A minibinder against an NttA domain protein

The surface this binder covers is mostly helical, with a patch of nonpolar side chains bordered by glutamates and loops. It belongs to a T2SS substrate NttA domain-containing protein from Gammaproteobacteria. All structures and outcomes here come from a structural model, so they are plausible predictions that no experiment has checked.

Target sequence: MKIFIRAMPLLTVMMFPYSLHAAEVSKSDWISAMTTVLPTAFCNSSQYFRQCFNVTAQECEETAASAARVCLNKNKDQIPEVLHQPQDGTHWGTVVGACAGEAYELALVKKRISNSKCDDPANWQ

Starting binder, with 67 residues in four helices: MKELTREELRLIRAYNVFDAMDDEDFELFFGSDAKREGMSREERRELRRGFRREKREMRERVREILQ

Predicted starting complex, target first:
């Protein structure tokens, strides 16, 4: 009696055309990158945080760096040890960015510029 | 002029930062995966498309707030 064993083609299982997982980044690497990128992003010459406050580029970047540091420290126990991208970076980037934007504005409240762009949030983008 | 809650304003401020980023800065800010060795060109492209989709969804959310 001969038993035919149907071998499943292993090649079919290995023929998935793309990665099924988002890229992963460690919490420490992600925090380090945020510290570098966040001040630059805040203080781009077209940015609300640059145009709507009476600040130099250096003053903008120093304030944004301080705000970023405070907000990263505030959230660092809640940030996962491994971030699964793009969702985790988007979520925690929004949390930290929202925190830092508010801290920046409070720090510079006396330097805020009043005009049609700066007074209407619809015009900030 | 719509009245905005504190949380709506916090989201709009966060979006202003993200909207100003180019794709490389956005990936670094949210991704920090450009430093992972072994990612293929296709894997990076797919991840970039994922971040562009997230940015678009954030823009739509802000648009709903501001309408």
């Amino acid at each position: 009696m001969k038993i035919f064993i149907r071998a499943m083609p292993l090649l079919t299982v290995m023929m998935f055309p793309y990665s099924l997982h988002a890229a992963e980044v460690s919490k420490s690497d992600w925090i380090s990158a945020m510290t570098t990128v966040l001040p630059t992003a805040f203080c781009n010459s077209s940015q609300y945080f640059r145009q709507c406050f009476n600040v130099t580029a250096q003053e903008c970047e120093e304030t944004a760096a301080s705000a970023a540091r405070v907000c990263l420290n505030k959230n660092k126990d809640q940030i996962p040890e491994v971030l699964h991208q793009p969702q985790d970076g988007t979520h925690w980037g929004t949390v930290v960015g929202a925190c830092a934007g508010e801290a920046y504005e409070l720090a510079l409240v006396k330097k805020r510029i009043s005009n049609s762009k700066c007074d209407d949030p619809a015009n900030w983008q | 002029m719509k009245e905005l809650t504190r949380e709506e304003l916090r989201l709009i401020r966060a979006y202003n930062v993200f909207d100003a980023m180019d794709d490389e800065d956005f990936e670094l800010f949210f991704g920090s995966d450009a430093k992972r060795e072994g990612m293929s060109r296709e894997e990076r492209r797919e991840l970039r498309r994922g971040f562009r989709r997230e940015k678009r969804e954030m823009r739509e959310r802000v648009r709903e707030i501001l309408q």

The binder's first helix lies across target Phe42, Phe49 and the stretch from Gly93 to Glu105, with Trp124 alongside. Its second helix meets target Trp30 to Val37, and its fourth passes Gln85 and Pro86. Each design makes two swaps in the parent sequence, meaning the best binder so far.

1. The first helix takes asparagine in place of Arg13 and serine in place of Ala14. The arginine packs on target Phe49 and Gly101 and forms a salt bridge with Glu105, while the alanine rests on Thr94 and Ala98. In silico, affinity falls far below the parent's, and the model cannot place the binder reliably. Asparagine lacks arginine's reach and charge, and serine brings a hydroxyl to a close-packed spot, so either could be responsible.

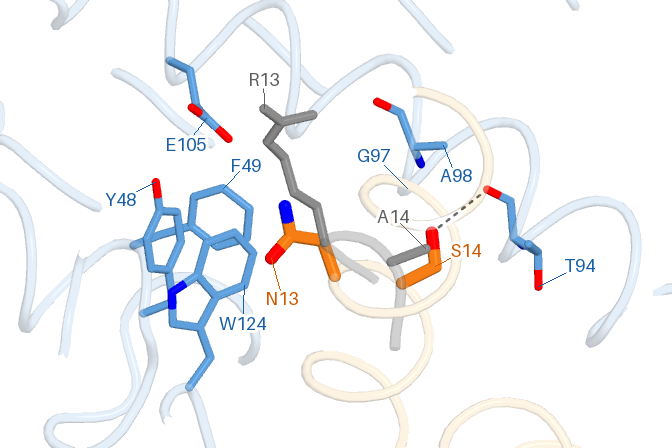
Asparagine for Arg13 and serine for Ala14 near target Phe49, Thr94, Ala98 and Glu105, with old side chains gray, new ones orange and target residues blue. In every panel, a dashed line is a polar contact in that particular model; the text counts only contacts that most of the models share.

2. Here we have glycine in place of Arg10, which packs on target Ala98 and pairs with Glu102, and leucine in place of Met58, which grazes Thr90 and Thr94. Predicted binding improves, and this becomes the parent sequence. Gly10 only brushes target Ala98, and Leu58 only brushes Thr94. However, binder Arg13 now packs on target Glu102 and binder Ala14 on Gly97. Removing a long side chain may let the helix settle closer, though the two swaps are not tested apart.

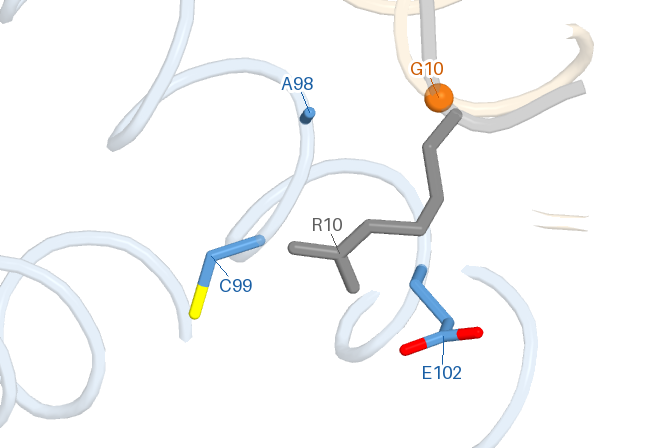
Glycine in place of Arg10, beside target Ala98, Cys99 and Glu102.

3. This design puts aspartate in place of Phe18, which lies on target Thr90, Gly93 and Thr94, and tyrosine in place of Glu43, which skims Ser19 and Ala22. Introducing them sharply lowers modelled affinity. Tyr43 finds target His21 and Ala23, but Asp18 makes no lasting contact. The likelier cause is trading a ring that covers the target helix for a short, charged group that prefers water.

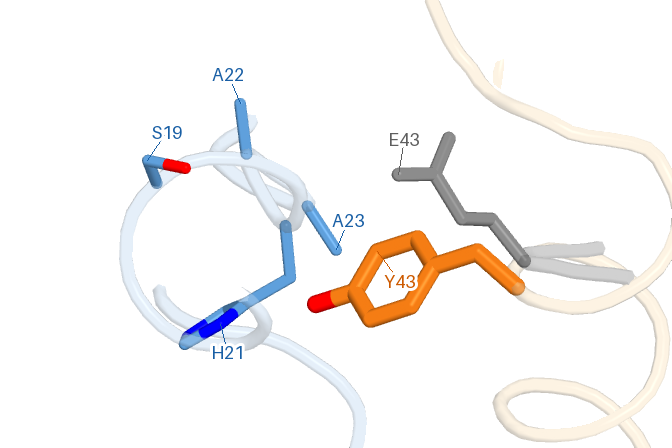
Tyrosine in place of Glu43, with target Ser19, His21, Ala22 and Ala23.

4. Next comes leucine in place of Asn16, whose contact is a backbone hydrogen bond to target Gln47, with arginine in place of Glu37, which has no regular partner. Computed affinity rises above the parent's, and both swaps are carried forward. Leu16 keeps the hydrogen bond and adds packing on target Tyr48, Phe49, Trp124 and Gln125. Arg37 stays off the target, so the gain probably comes from a nonpolar side chain nesting among aromatic rings, although a charge effect cannot be excluded.

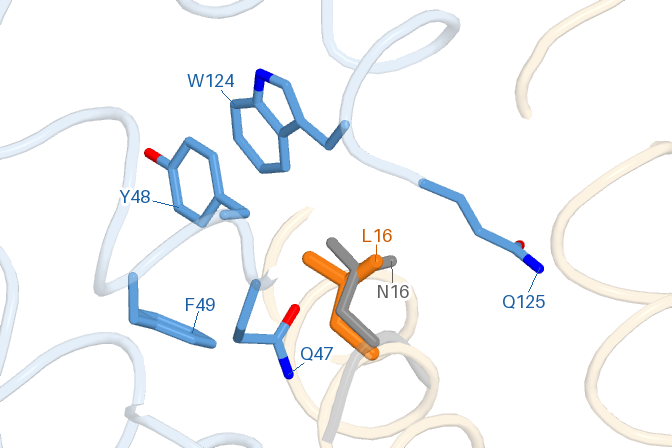
Leucine in place of Asn16, among target Gln47, Tyr48, Phe49, Trp124 and Gln125.

5. The swaps are tyrosine in place of Gly10, which just reaches target Ala98, and threonine in place of Leu16, which sits against Tyr48, Phe49 and Trp124. Binding is predicted to worsen greatly. Tyr10 packs on target Ala98 and hydrogen-bonds to the Val95 backbone. Thr16 retains target Gln47 and Phe49 and hydrogen-bonds to Gln125, but loses Tyr48 and Trp124. The new hydrogen bonds seem poor payment for lost aromatic packing, and bulk at position 10 may also prop the helix away.

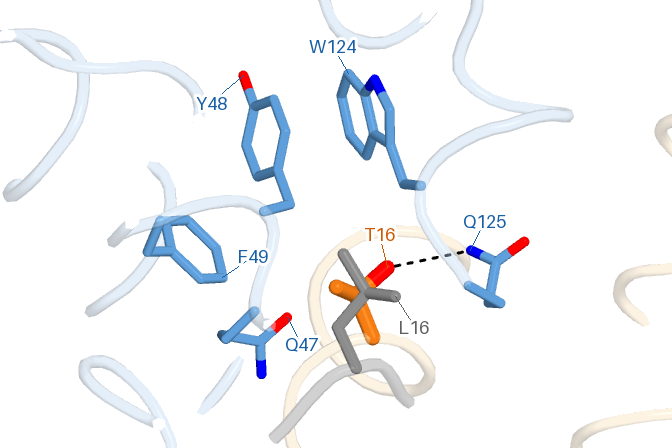
Threonine in place of Leu16, with target Gln47, Tyr48, Phe49, Trp124 and Gln125.

6. Now we try lysine in place of Arg13, which spans target Phe49, Gly101, Glu102 and Glu105, and tyrosine in place of Leu66, which packs on Pro121 and Ala122. These swaps lower expected affinity. Lys13 preserves the salt bridge to target Glu105 but lets go of Glu102. Tyr66 keeps the old packing and adds a hydrogen bond to the target Ala122 backbone. Positive charge alone may be insufficient at position 13, where arginine's broad, flat tip covers more surface.

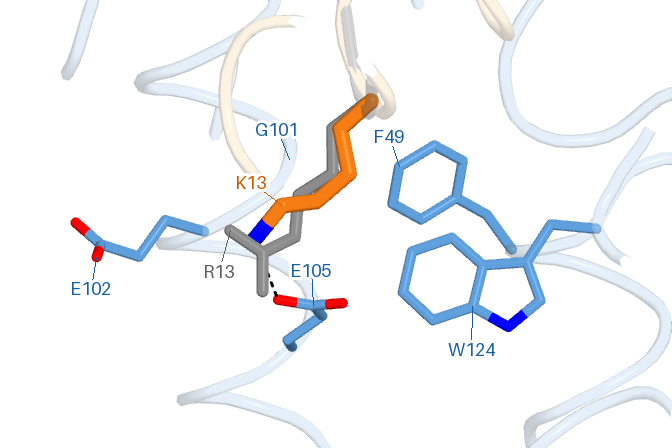
Lysine in place of Arg13, near target Phe49, Gly101, Glu102 and Glu105.

7. This design has methionine in place of Phe29 and asparagine in place of Gly31. The phenylalanine packs on target Trp30, Ala33, Met34 and Val37, with a backbone hydrogen bond to Gln85, while the glycine brushes Val25 and Asp29. In silico, affinity declines. Met29 holds only target Ala33 and Met34, and Asn31 has no steady partner. A flexible chain probably fills this broad nonpolar site less well than a ring, and the binder's loop may also miss glycine's freedom.

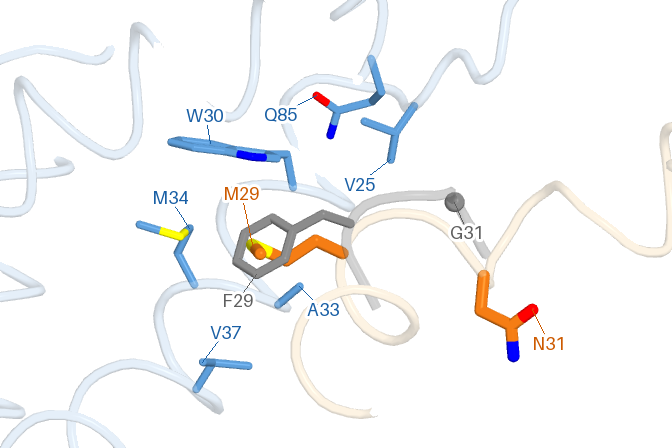
Methionine for Phe29 and asparagine for Gly31, with target Val25, Trp30, Ala33, Met34 and Val37.

8. The first helix receives glutamine in place of Arg13, the salt-bridge partner of target Glu105, and isoleucine in place of Phe18, which covers Thr90 and Gly93. Modelled binding worsens. Gln13 packs on target Phe49, Gly101 and Trp124 but offers Glu105 only a neutral hydrogen bond, and Ile18 packs on Thr94 alone. Both the missing charge and the missing flat ring plausibly contribute.

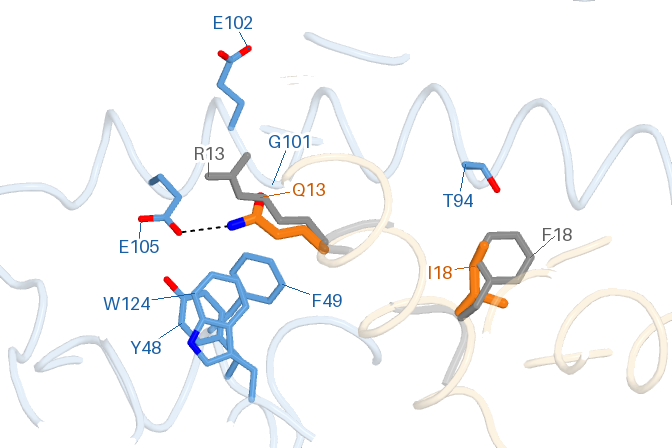
Glutamine for Arg13 and isoleucine for Phe18, with target Phe49, Thr94, Gly101, Glu105 and Trp124.

9. Here methionine goes in place of Arg6, which pairs with target Glu102, and phenylalanine in place of Lys35, which hydrogen-bonds to the backbone of His21, Ala22 and Glu24. The pair lowers predicted affinity. Met6 scarcely reaches target Glu102, and Phe35 lies on Glu24 and Val25. Each swap gives up a polar anchor, and a phenyl ring cannot donate hydrogen bonds to backbone carbonyls as lysine does.

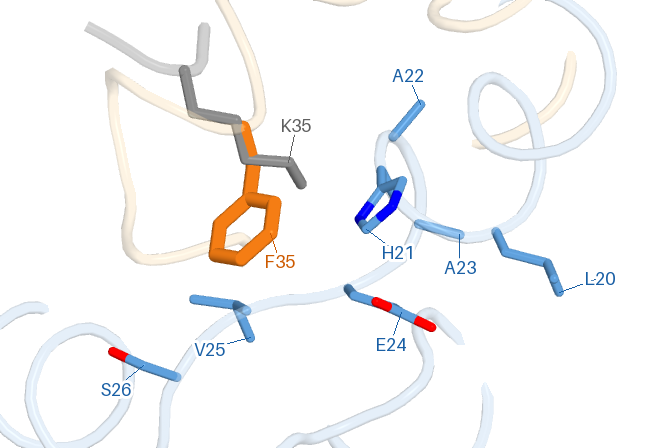
Phenylalanine in place of Lys35, along target Leu20 to Ser26.

10. Two side chains grow, with valine in place of Ala14, which sits on target Thr94, Gly97 and Ala98, and tryptophan in place of Phe30, which grazes Ala22, Glu24 and Val25. Computed affinity drops below the parent's. Val14 touches the same three residues, and Trp30 packs on target Gln85. Meanwhile binder Arg13 loses target Glu102 and binder Leu16 loses Phe49, suggesting that the branched valine wedges the helix outward.

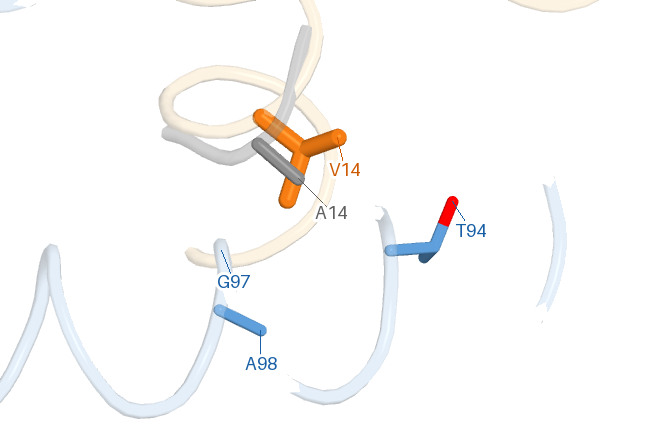
Valine in place of Ala14, against target Thr94, Gly97 and Ala98.

11. This design combines leucine in place of Ile12, which packs on target Trp124, with phenylalanine in place of Lys35, the donor to the backbone around Ala22. Binding is expected to weaken. Leu12 keeps target Trp124 and adds Pro121, while Phe35 packs on Ala23, Glu24 and Val25. As the swap at position 12 is mild, the lysine's lost hydrogen bonds are the more natural suspect.

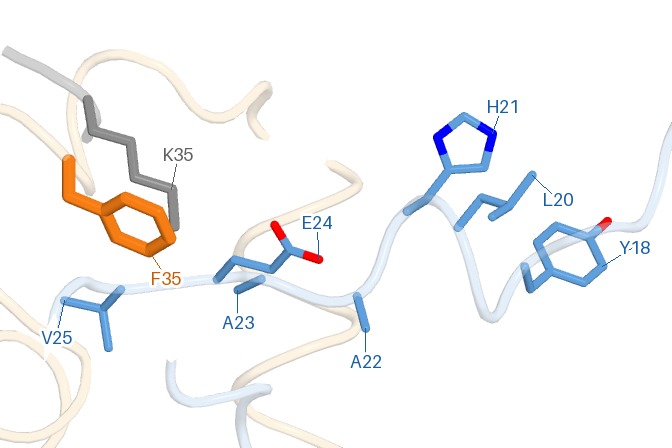
Phenylalanine in place of Lys35, beside target His21 to Val25.

12. We next have lysine in place of Leu11, which lightly touches target Thr94, and proline in place of Leu47, which packs on Ala23 and Gln85. Introducing these greatly reduces modelled affinity. Neither new residue keeps a stable contact. Proline has no backbone NH and tends to kink helices, so it may distort the binder's fourth helix as well as removing packing.

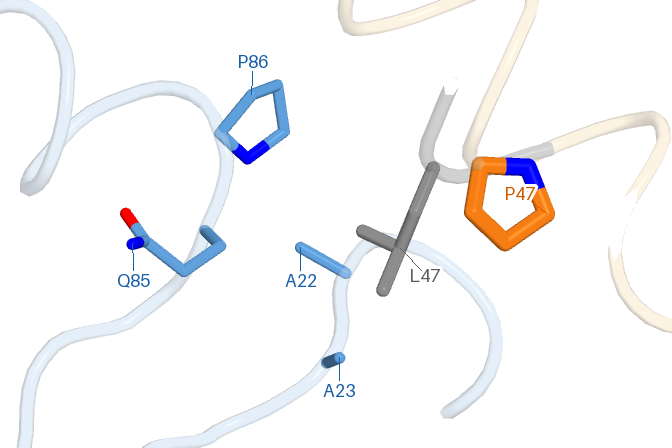
Proline in place of Leu47, near target Ala23, Gln85 and Pro86.

13. The swaps are isoleucine in place of Val17, which packs on target Phe42, and again phenylalanine in place of Lys35, which holds the backbone around Ala22. In silico, affinity is lower than the parent's. Ile17 extends to target Phe49 and Gly97, but binder Leu16 loses Phe49, and Phe35 finds no consistent partner. The ring's shifting position across designs suggests that it has no real pocket here.

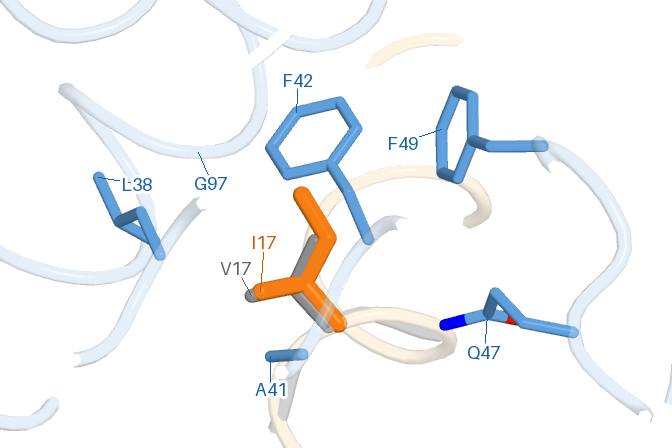
Isoleucine in place of Val17, with target Phe42, Phe49 and Gly97.

14. Two side chains shrink, with alanine in place of Arg13, which reaches from target Phe49 to Glu105, and glycine in place of Leu47, which rests on Ala23 and Gln85. Predicted binding worsens severely, and no trustworthy arrangement of the complex emerges. There are thus no new contacts to read. Alanine presumably forfeits both the salt bridge and much of the packing, while glycine may loosen the fourth helix.

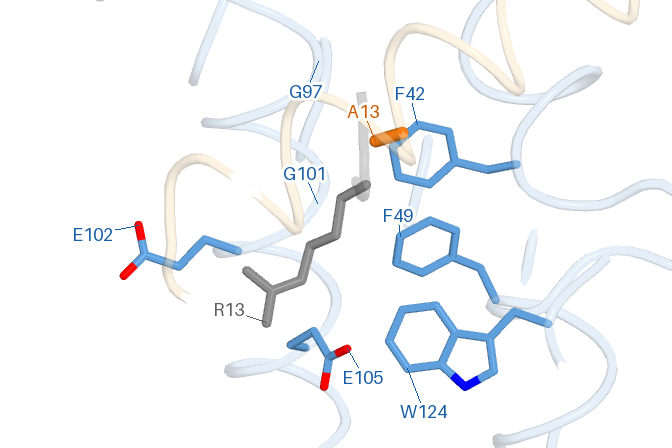
Alanine in place of Arg13, with target Phe49, Gly101, Glu102 and Glu105.

15. This design carries tyrosine in place of Lys35, which bonds to the backbone of target His21, Ala22 and Glu24, and glutamate in place of Leu66, which lies on Pro121 and Ala122. The swaps lower computed affinity. Tyr35 packs on target Glu24 and Val25 but hydrogen-bonds only to the Glu24 backbone, and Glu66 loses Pro121. A hydroxyl seems only a partial substitute for lysine's ammonium group, and a carboxylate is a poor match for proline's nonpolar ring.

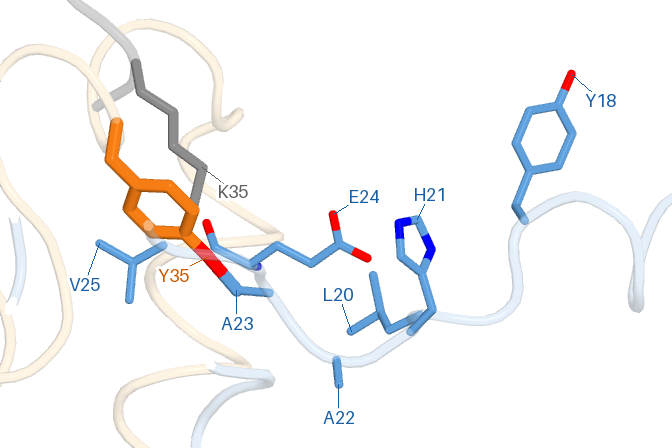
Tyrosine in place of Lys35, beside target His21, Ala22, Glu24 and Val25.

16. Here we put glutamate in place of Ala14, which fits against target Thr94, Gly97 and Ala98, and methionine in place of Leu47, which contacts Ala23 and Gln85. Modelled affinity falls steeply, and the binder's position becomes uncertain. Methionine is a conservative replacement, so I suspect the glutamate, which would force a large, charged group into a space suited to a methyl.

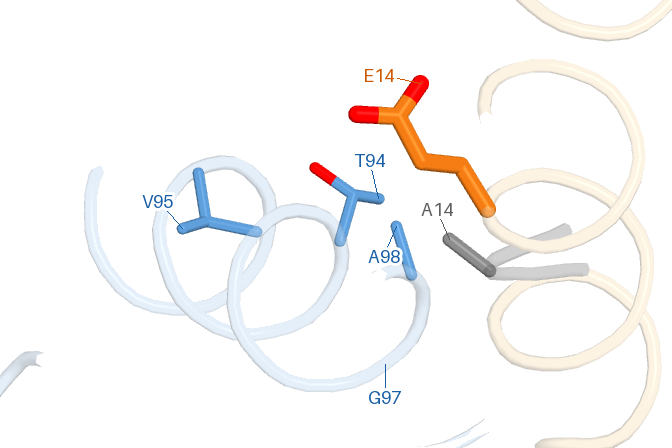
Glutamate in place of Ala14, at target Thr94, Gly97 and Ala98.

17. The binder's loops take isoleucine in place of Met21, which packs on target Val37, and phenylalanine in place of Met39, which brushes Ala22. Binding is predicted to worsen. Ile21 retains target Val37, and Phe39 gains packing on His21 and Ala22, so the local contacts do not explain the decline. Indirect effects may matter, since binder Phe29 loses target Val37 and binder Leu16 loses Phe49.

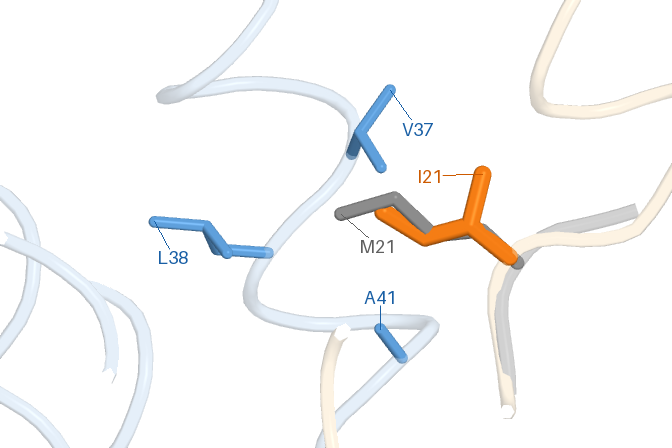
Isoleucine in place of Met21, with target Val37, Leu38 and Ala41.

18. This design uses alanine in place of Arg6, the salt-bridge partner of target Glu102, and valine in place of Gly50, which just touches Pro86. Together they lower expected affinity by a wide margin. Ala6 is out of contact, Val50 packs on target Pro86, and binder Phe29 comes off target Ala33 and Val37. The lost salt bridge may be compounded by valine pushing the binder out of position.

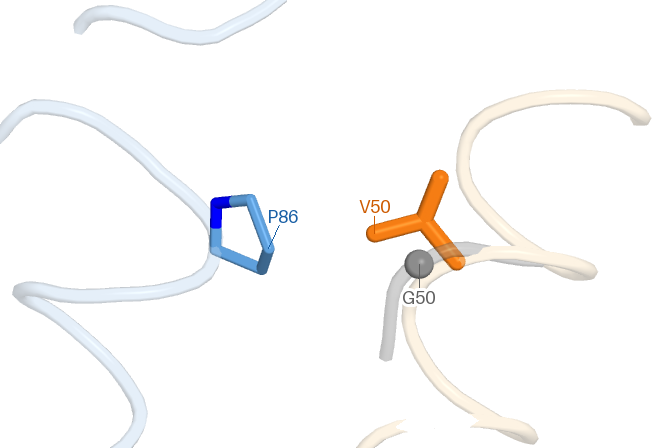
Valine in place of Gly50, next to target Pro86.

19. The swaps are alanine in place of Ile12, which lies on target Trp124, and isoleucine in place of Lys35, which hydrogen-bonds to the backbone around Ala22. In silico, affinity declines relative to the parent. Ala12 still touches target Trp124, though binder Leu9 no longer does, and Ile35 packs only on Val25. Thinner coverage of the tryptophan and the missing hydrogen bonds probably both count.

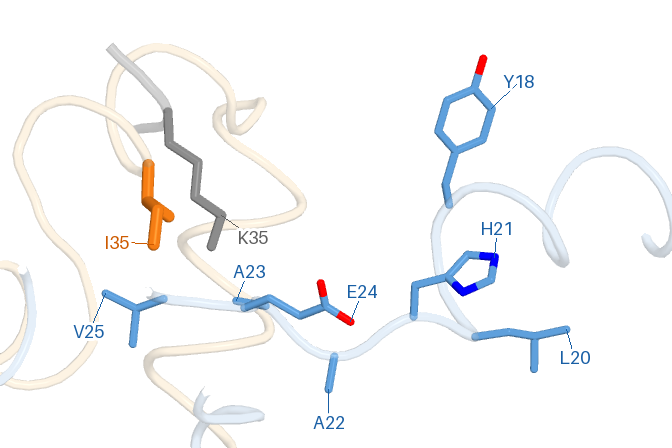
Isoleucine in place of Lys35, beside target His21 to Val25.

The best binder is design 4, which carries Gly10, Leu16, Arg37 and Leu58. It is predicted to bind far better than the starting sequence, with a confidently modelled interface.

Final sequence: MKELTREELGLIRAYLVFDAMDDEDFELFFGSDAKRRGMSREERRELRRGFRREKRELRERVREILQ

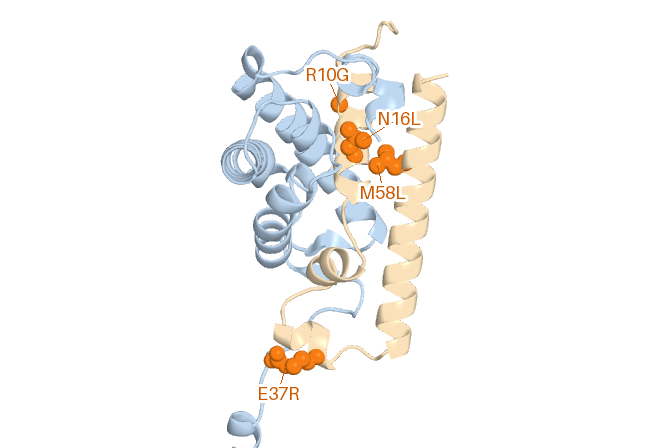
The whole final complex, with the target pale blue, the binder pale orange and the side chains that differ from the start as orange spheres.

Because the swaps come in pairs, each position's preference is an inference. The predictions favor a closely seated first helix, with binder Arg13 lying across target Phe49 and pairing with Glu105, and binder Arg6 pairing with Glu102. They favor little bulk facing target Ala98, with glycine at binder position 10 and alanine at 14. Nonpolar packing supplies much of the rest: binder Leu16 against target Tyr48, Phe49 and Trp124, binder Ile12 on Trp124, binder Val17 on Phe42, and phenylalanines at binder positions 18 and 29 on the target helices around Gly93 and Met34. At the edges, the model prefers binder Lys35 donating hydrogen bonds to the target backbone near Ala22, and leucines at binder positions 47 and 66.

The predictions argue against shortening or neutralizing Arg13, putting acidic groups at binder positions 14 or 18, crowding positions 10, 14 or 50, exchanging Lys35 for a nonpolar or aromatic residue, and placing proline or glycine at position 47. Added contacts at the rim do not appear to compensate for disturbing these anchors.